The target is a DUF2087 domain-containing protein from Nocardiopsis.

Target sequence: MPEERGPRELTEHERGEVLRTYMPQGRITAVPVRRPDRLVLLDQVARAFEPGVRYTGAEVNAVLCRFSADLVVLRRSLVDEGFMEQDRTHYWRCGGTVDL

Starting minibinder sequence: MPVALLREGGDPEAFVREFASYGFSLEELEAILRDFAGFGRREPPRSRRKWREVVRLLRRLVRERAAA

Here is the predicted structure of the unmutated complex.
Amino acid sequence: MPEERGPRELTEHERGEVLRTYMPQGRITAVPVRRPDRLVLLDQVARAFEPGVRYTGAEVNAVLCRFSADLVVLRRSLVDEGFMEQDRTHYWRCGGTVDL
Amino acid sequence: MPVALLREGGDPEAFVREFASYGFSLEELEAILRDFAGFGRREPPRSRRKWREVVRLLRRLVRERAAA
Repeated sequence: MPEERGPRELTEHERGEVLRTYMPQGRITAVPVRRPDRLVLLDQVARAFEPGVRYTGAEVNAVLCRFSADLVVLRRSLVDEGFMEQDRTHYWRCGGTVDL
Repeated sequence: MPVALLREGGDPEAFVREFASYGFSLEELEAILRDFAGFGRREPPRSRRKWREVVRLLRRLVRERAAA
């Protein structure tokens, strides 16, 4: 049996290191292979979307383009990992850290 | 916020100017243009006129950089 443990929750220092590595100056330079690192990055991106607001696909792109040119990959990752949902015409934020 | 530039009387030229400052390569800009254009054809934008103007300005940006 592999001694793999599930992804552990990252410390604040580890989160900062992930963002510095994969998202220097706020722009994604590579998408992390490790899921815990990828979730940190996606959570940071999801904060740019306001909860309770519905976005068209073009509007999602307008938000995402400051983070990455790979808009399709980023948008799909946000949906796949539960940060956003979609129907046929709109997207909306449904996960991630909320500032109170 | 980029969405505010598209919705609340935002200026499409201001949006594209800010977008151009992000330092994307020509290949990246072409990919972004394809994605923006694809959404406008398949999904209704809030303002089709504003969406078309943004796409037009992005196409111009790509052409200018390709000619450089």

However plausible they look, all the structures and binding effects here are computed predictions, not measurements.

Would R7E/F36L be a step backward for this binder? Yes, predicted binding worsens. In the starting design, the binder's loop residue R7 forms a salt bridge with target E59, and F36, in its second helix, rests against target N61. The mutant cannot be placed reliably on the target, so its contacts are unknown. A glutamate facing E59 could turn attraction into repulsion, but the pair does not reveal which edit is responsible. The starting design remains the parent sequence, the best so far and the basis for further edits.

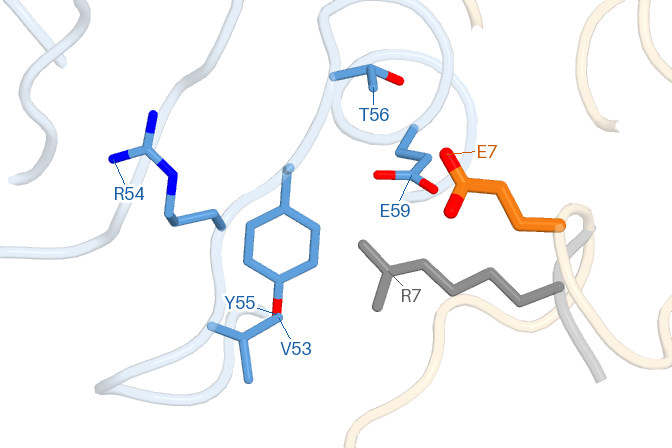
R7E is laid onto the parent's pose near target Y55, T56 and E59, with the old side chain gray, the new one orange and target residues blue. Dashes in these pictures mark polar contacts in a single prediction; the text counts only contacts that most of the models share.

Is the V3P/Y22F mutant worse at binding than the parent sequence? No, the two are predicted to be comparable. Binder V3 only grazes target V63, whereas proline settles against it. Binder F22 keeps tyrosine's backbone hydrogen bond to target R27, which needs no hydroxyl, and still meets R66, but leaves C65. Elsewhere, binder L6 reaches target Y55 and E59, and binder P44 reaches target T56. These added contacts bring no net benefit, and neither edit is kept.

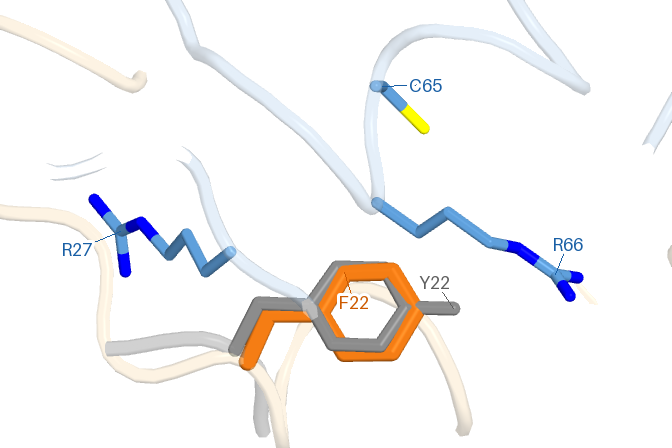
Y22F is shown with target R27, C65 and R66.

With F19S/F39L, does the binder become less sticky toward the target? Yes, it is predicted to be less sticky. In the parent sequence, F19 in the first helix covers target C65, while F39 in the second lies across target G57, N61 and R75. No dependable bound arrangement emerges for the mutant. Both edits replace an aromatic ring with something smaller, so lost packing is a reasonable guess, though the cost cannot be divided between them.

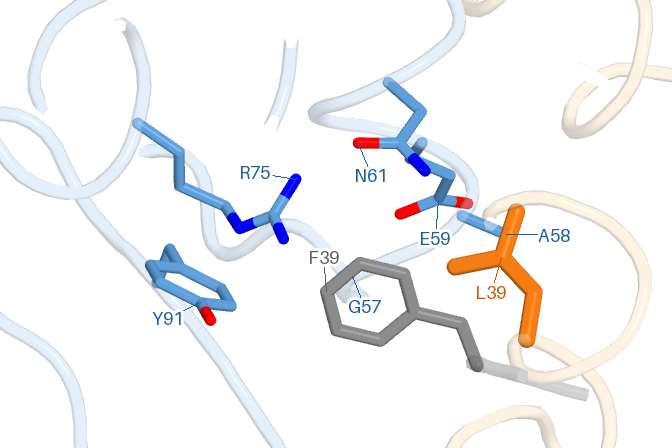
F39L is overlaid on the parent's pose beside target G57, A58, N61 and R75.

Does the V3P/F19I mutant lose affinity for the target? No, it makes a large gain in predicted affinity. Binder P3 sits against target V63, which valine only brushed, while binder I19 touches target C65 more lightly than phenylalanine did. Binder L6 picks up target E59, binder F36 adds target A58 and C65, and binder Y22 lets go of C65. Proline may stiffen the opening loop, and isoleucine may let its neighbors settle differently, but neither is tested alone. Both edits enter the parent sequence.

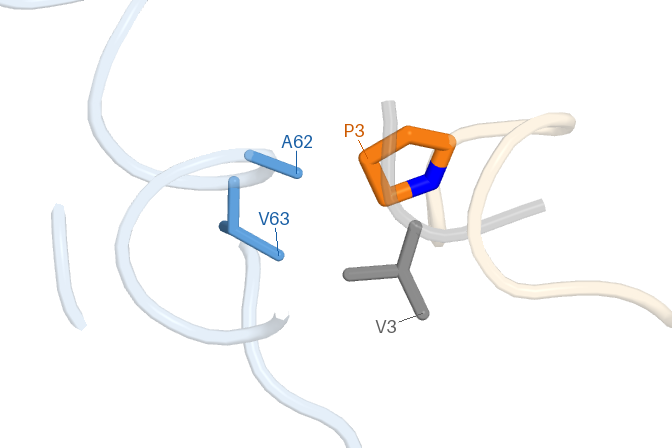
V3P is shown near target A62 and V63, with the earlier binder laid onto the mutant's pose.

Does the D35Y/F39L mutant hold on to the target more tightly? Seemingly not; its modelled grip loosens. Binder D35 hydrogen-bonds to target N61, leans on L71 and forms a salt bridge with R75. Tyrosine lies against target L71 and V72 but gives up those polar links. Binder L39 keeps target G57 and adds A58, yet loses N61 and R75, while binder Y22 gains packing against target R27. Both edits withdraw from target N61 and R75, which may explain the decline.

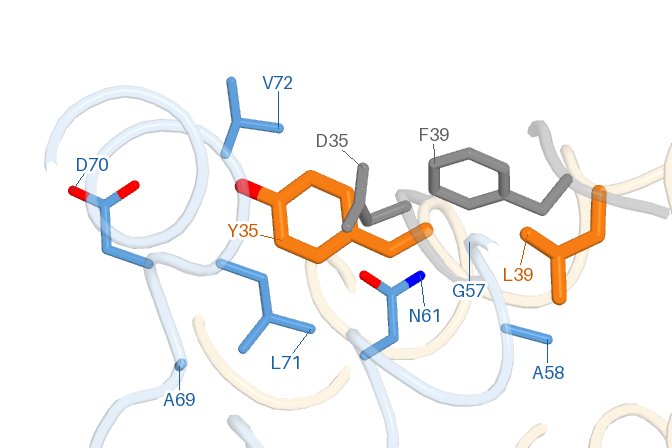
D35Y and F39L appear with target G57, A58, N61, L71 and V72.

Does F36L/E43K reduce binding to the target? Yes, it sharply reduces predicted binding. In the parent sequence, F36 touches target A58, N61 and C65. The binder's loop residue E43 nestles against target T56 and A58, hydrogen-bonding to T56 and to the backbone of A58. The mutant's position on the target is too uncertain to read. Lysine reverses the charge and cannot accept hydrogen bonds as glutamate does, which makes it a suspect, although this pair does not isolate it.

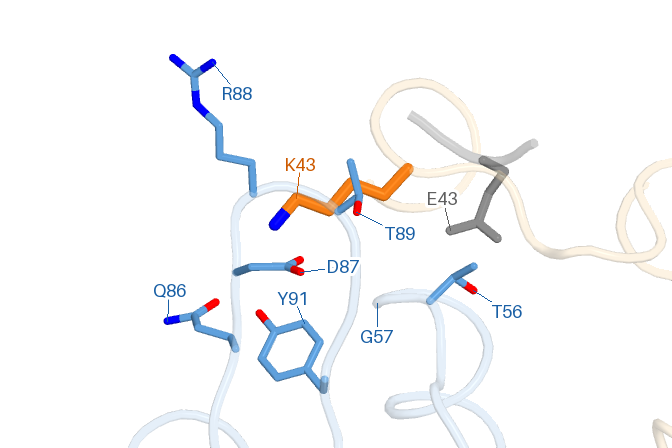
E43K is shown with target T56, G57, D87, R88 and Y91.

Would F15W be a step backward for this binder? Yes, computed binding worsens. Binder F15, in the first helix, rests on target A62. Tryptophan keeps that contact and extends to C65, which binder I32 now also reaches, while binder F39 loses target N61. The larger ring may nudge nearby side chains out of place, though the contacts give no firm explanation. The parent sequence keeps F15.

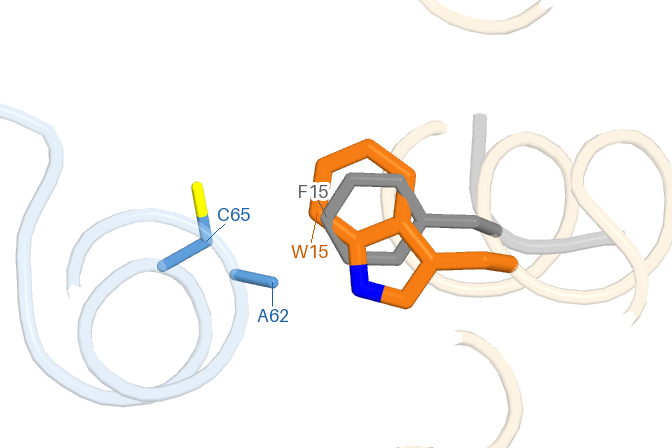
F15W is shown beside target A62 and C65.

Is the F24R/F39L mutant worse at binding than the parent sequence? Yes, it is predicted to be worse. The binder's loop residue F24 lies against target R27, S68 and A69. Arginine trades that packing for a hydrogen bond to the backbone of target C65 and brings its positive charge close to R27. Binder L39 again exchanges target N61 and R75 for A58. Binder D35 also loses its polar links to N61 and R75, and binder F36 leaves A58. Repulsion and lost contacts could both contribute.

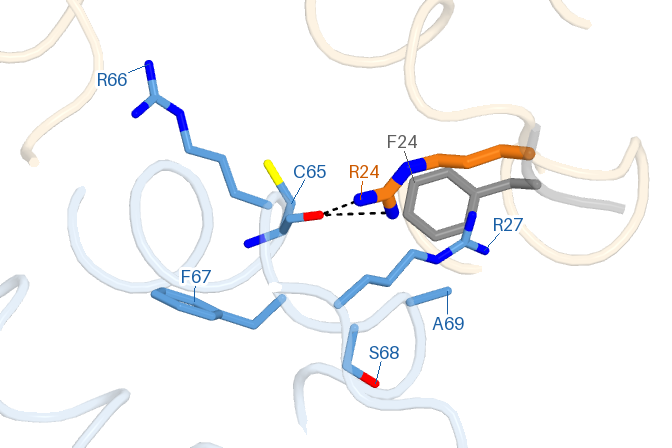
F24R appears among target R27, C65, S68 and A69.

With F15M/F24A, does the binder become less sticky toward the target? Yes, far less sticky, according to the prediction. The edits remove the binder's rings from target A62 and from the patch formed by target R27, S68 and A69. Methionine is more flexible than phenylalanine and alanine is much shorter, so both sites may be poorly filled. With no trustworthy model of the bound mutant, that remains an inference about the pair.

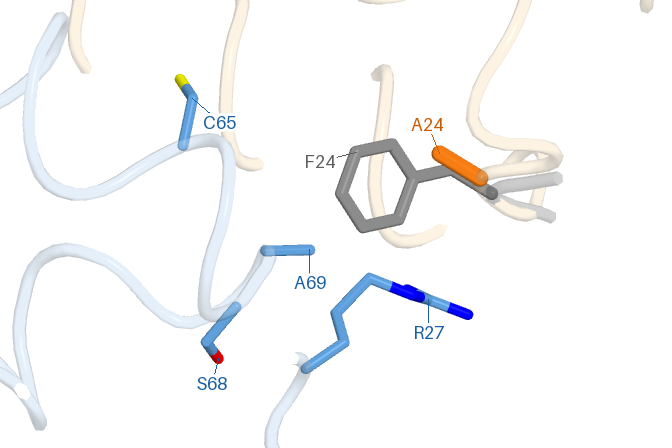
F24A is laid onto the parent's pose next to target R27, C65, S68 and A69.

Does the F24M/E43H mutant lose affinity for the target? Yes, a great deal of predicted affinity is lost. Binder M24 holds on to target A69 but no longer reaches R27 or S68. Binder H43 merely skims target A58, without glutamate's hydrogen bonds to T56 and the A58 backbone. Binder Y22 gains packing against target R27 and C65, apparently too little to offset the thinner contacts at both edited sites.

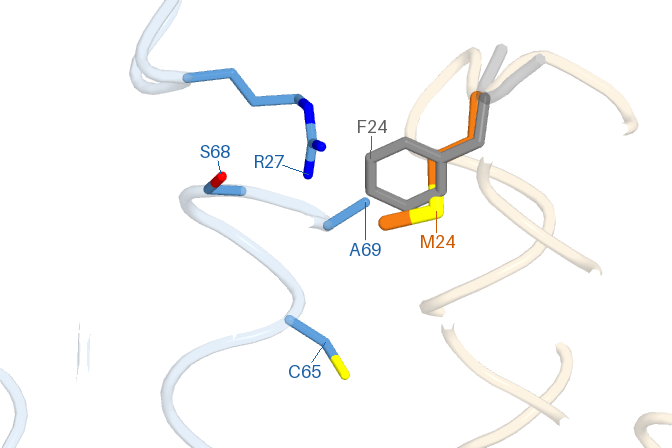
F24M is shown with target R27, C65, S68 and A69.

Does the L6F mutant hold on to the target more tightly? Seemingly not; its predicted grip stays similar. Binder L6 fits against target Y55 and E59, whereas phenylalanine makes only glancing contact with E59 and V63. The hydrogen bond from binder D35 to target N61 also disappears. That these losses cost so little suggests some tolerance in the opening loop. The parent sequence retains L6.

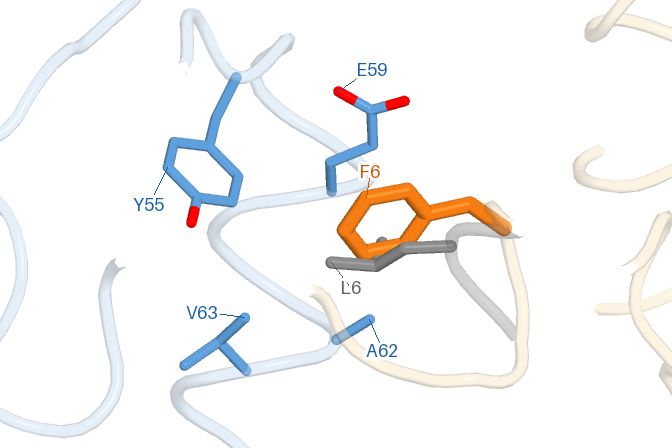
L6F is shown near target Y55, E59, A62 and V63.

Does G38E/G40S reduce binding to the target? No, it increases predicted binding. Both positions lie in the binder's second helix, and neither has a lasting contact with the target before or after. Binder D35 even loses its hydrogen bond to target N61, and binder F36 loses target A58 and C65, so the contacts do not explain the gain. Glycine tends to destabilize helices, and replacing it may steady the segment that carries F36 and F39. Both edits join the parent sequence.

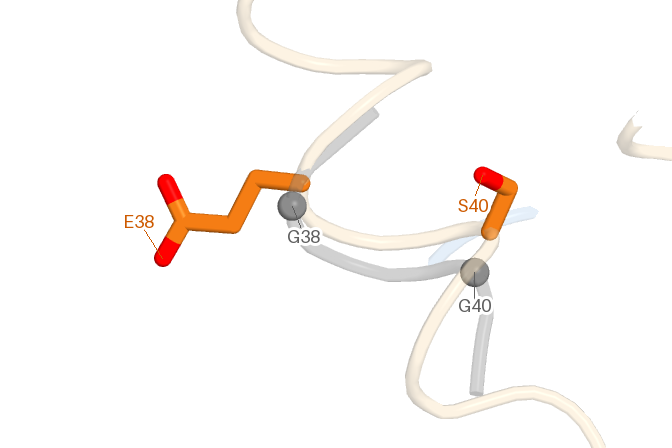
G38E and G40S are shown on the binder, with no target residue near enough to draw.

Would F39Y be a step backward for this binder? No, the prediction is more like standing still. In the current parent sequence, F39 lies against target G57, A58 and R75. Tyrosine preserves this packing and adds a hydrogen bond to R75. The shared ring seems to be what matters, perhaps because the hydroxyl must give up bonds to water to make its new one. The edit is not carried forward.

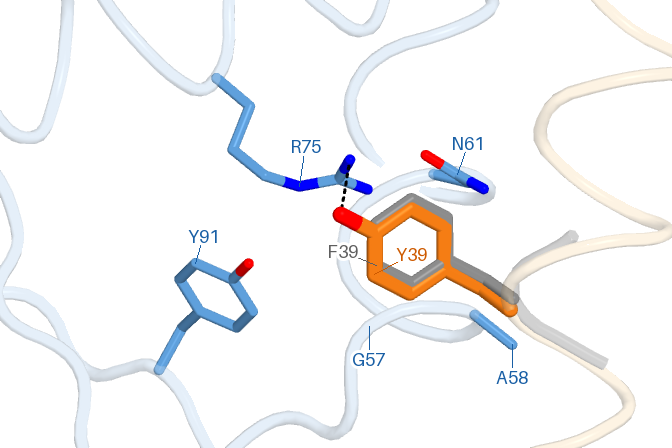
F39Y appears with target G57, A58, N61, R75 and Y91.

Is the F36L/S40L mutant worse at binding than the parent sequence? Yes, its computed binding is worse. Binder F36 touches target N61 and A62 in this parent, and leucine keeps only N61. Binder position 40 makes no sustained target contact as either serine or leucine. Meanwhile, target C65 gains binder Y22 and loses binder F15. These modest shifts do not show which edit carries the cost, and the pair is set aside.

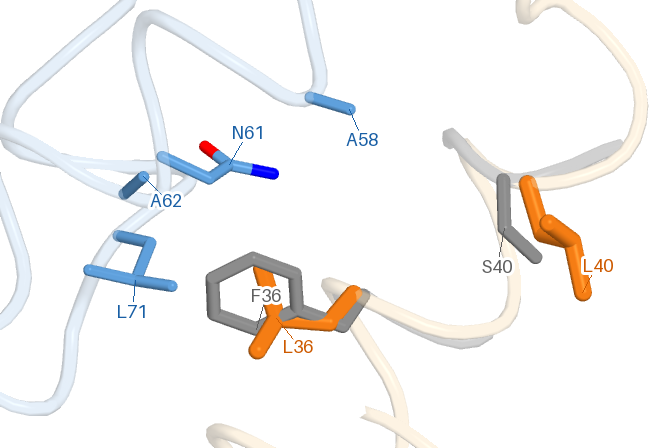
F36L and S40L are shown with target A58, N61, A62 and L71.

With L6N/E43W, does the binder become less sticky toward the target? Yes, it is expected to be much less sticky. Asparagine puts a polar group where binder L6 meets target Y55 and E59. Tryptophan puts a bulky, uncharged ring where binder E43 hydrogen-bonds to target T56 and the A58 backbone. The mutant finds no convincing placement, so new contacts cannot be described. The result echoes the earlier pairs that replace E43, though L6N may contribute.

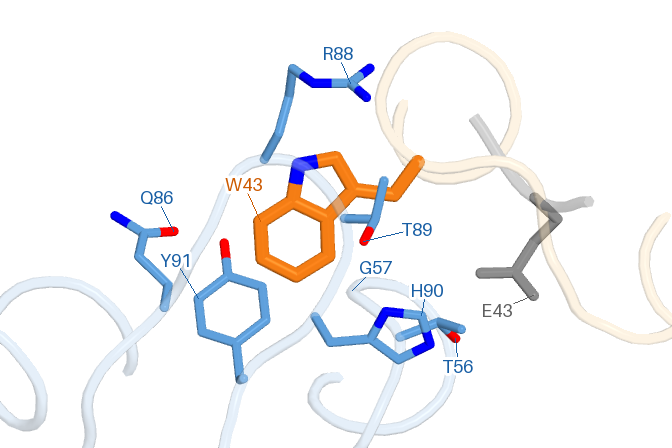
E43W is overlaid on the parent's pose near target T56, G57, R88 and Y91.

Does the E43Q mutant lose affinity for the target? Yes, predicted affinity falls steeply. Glutamine is nearly the same shape as glutamate, and binder Q43 still touches target T56 and A58 and hydrogen-bonds to T56. It lacks the negative charge, however, and loses the bond to the A58 backbone. Elsewhere, binder F36 replaces F15 against target C65. Target A58 lies near the start of a helix, where exposed backbone NH groups favor a negative partner. That preference could explain why lysine, histidine and tryptophan also accompany large losses.

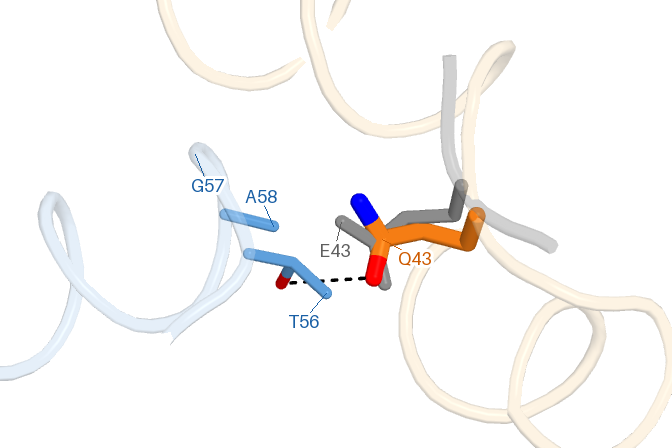
E43Q is shown beside target T56, G57 and A58.

Does the F36L mutant hold on to the target more tightly? Seemingly yes; its predicted grip tightens, and the edit is kept. Binder L36 stays against target N61 and leaves A62. Binder Y22 replaces F15 against target C65, binder D35 loses target L71, and binder E43 comes near the like-charged target E59. These contacts do not readily explain the gain. Since F36L/S40L fares worse from the same parent sequence, S40L appears to be the liability in that pair. Suspicion also shifts toward R7E and E43K, although those pairings with F36L start from different parents.

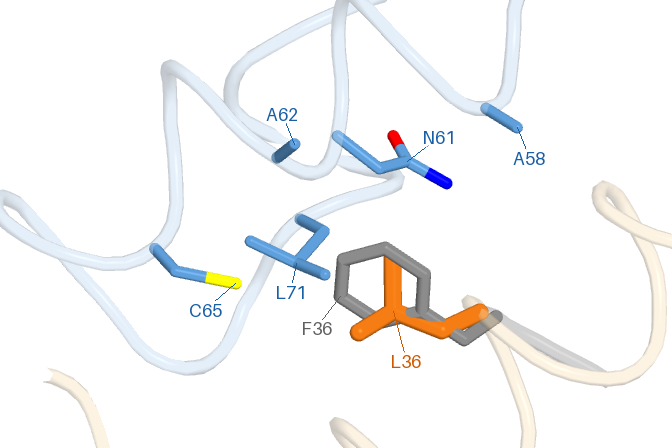
F36L is shown among target A58, N61, A62, C65 and L71.

The best design overall carries V3P/F19I/F36L/G38E/G40S and is predicted to bind far better than the starting design, with a confidently modelled interface.

Final sequence: MPPALLREGGDPEAFVREIASYGFSLEELEAILRDLAEFSRREPPRSRRKWREVVRLLRRLVRERAAA

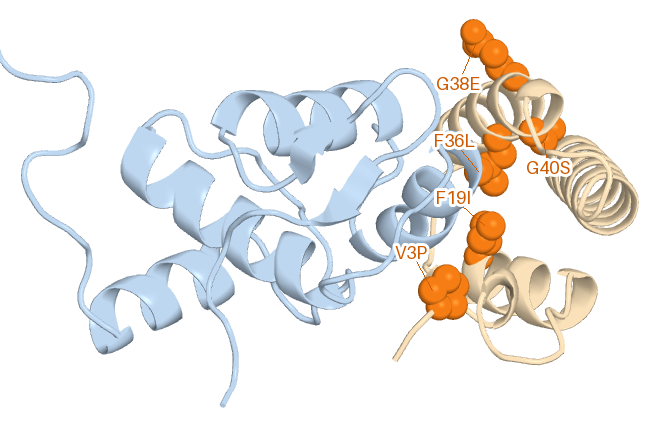
The whole final complex is shown with the target pale blue, the binder pale orange and the side chains that differ from the start as orange spheres.

The predictions most clearly favor glutamate at binder position 43, against target T56 and A58, where even glutamine is a poor substitute. They also favor phenylalanine at 15 on target A62, phenylalanine at 24 across target R27, S68 and A69, and phenylalanine or tyrosine at 39 by target G57, A58 and R75. Aspartate at 35 seems worth keeping, although the losses at binder positions 24, 35 and 39 all come from paired edits.

Elsewhere, less bulk can serve well. In the final background, leucine is preferred to phenylalanine at binder position 36, against target N61. Proline at 3 and isoleucine at 19 are favored as a pair, meeting target V63 and C65 respectively, as are glutamate and serine in place of the helical glycines at 38 and 40. The predictions argue against tryptophan at 15, leucine at 40, probably arginine at 24 beside target R27, and above all any of the tested replacements for binder E43.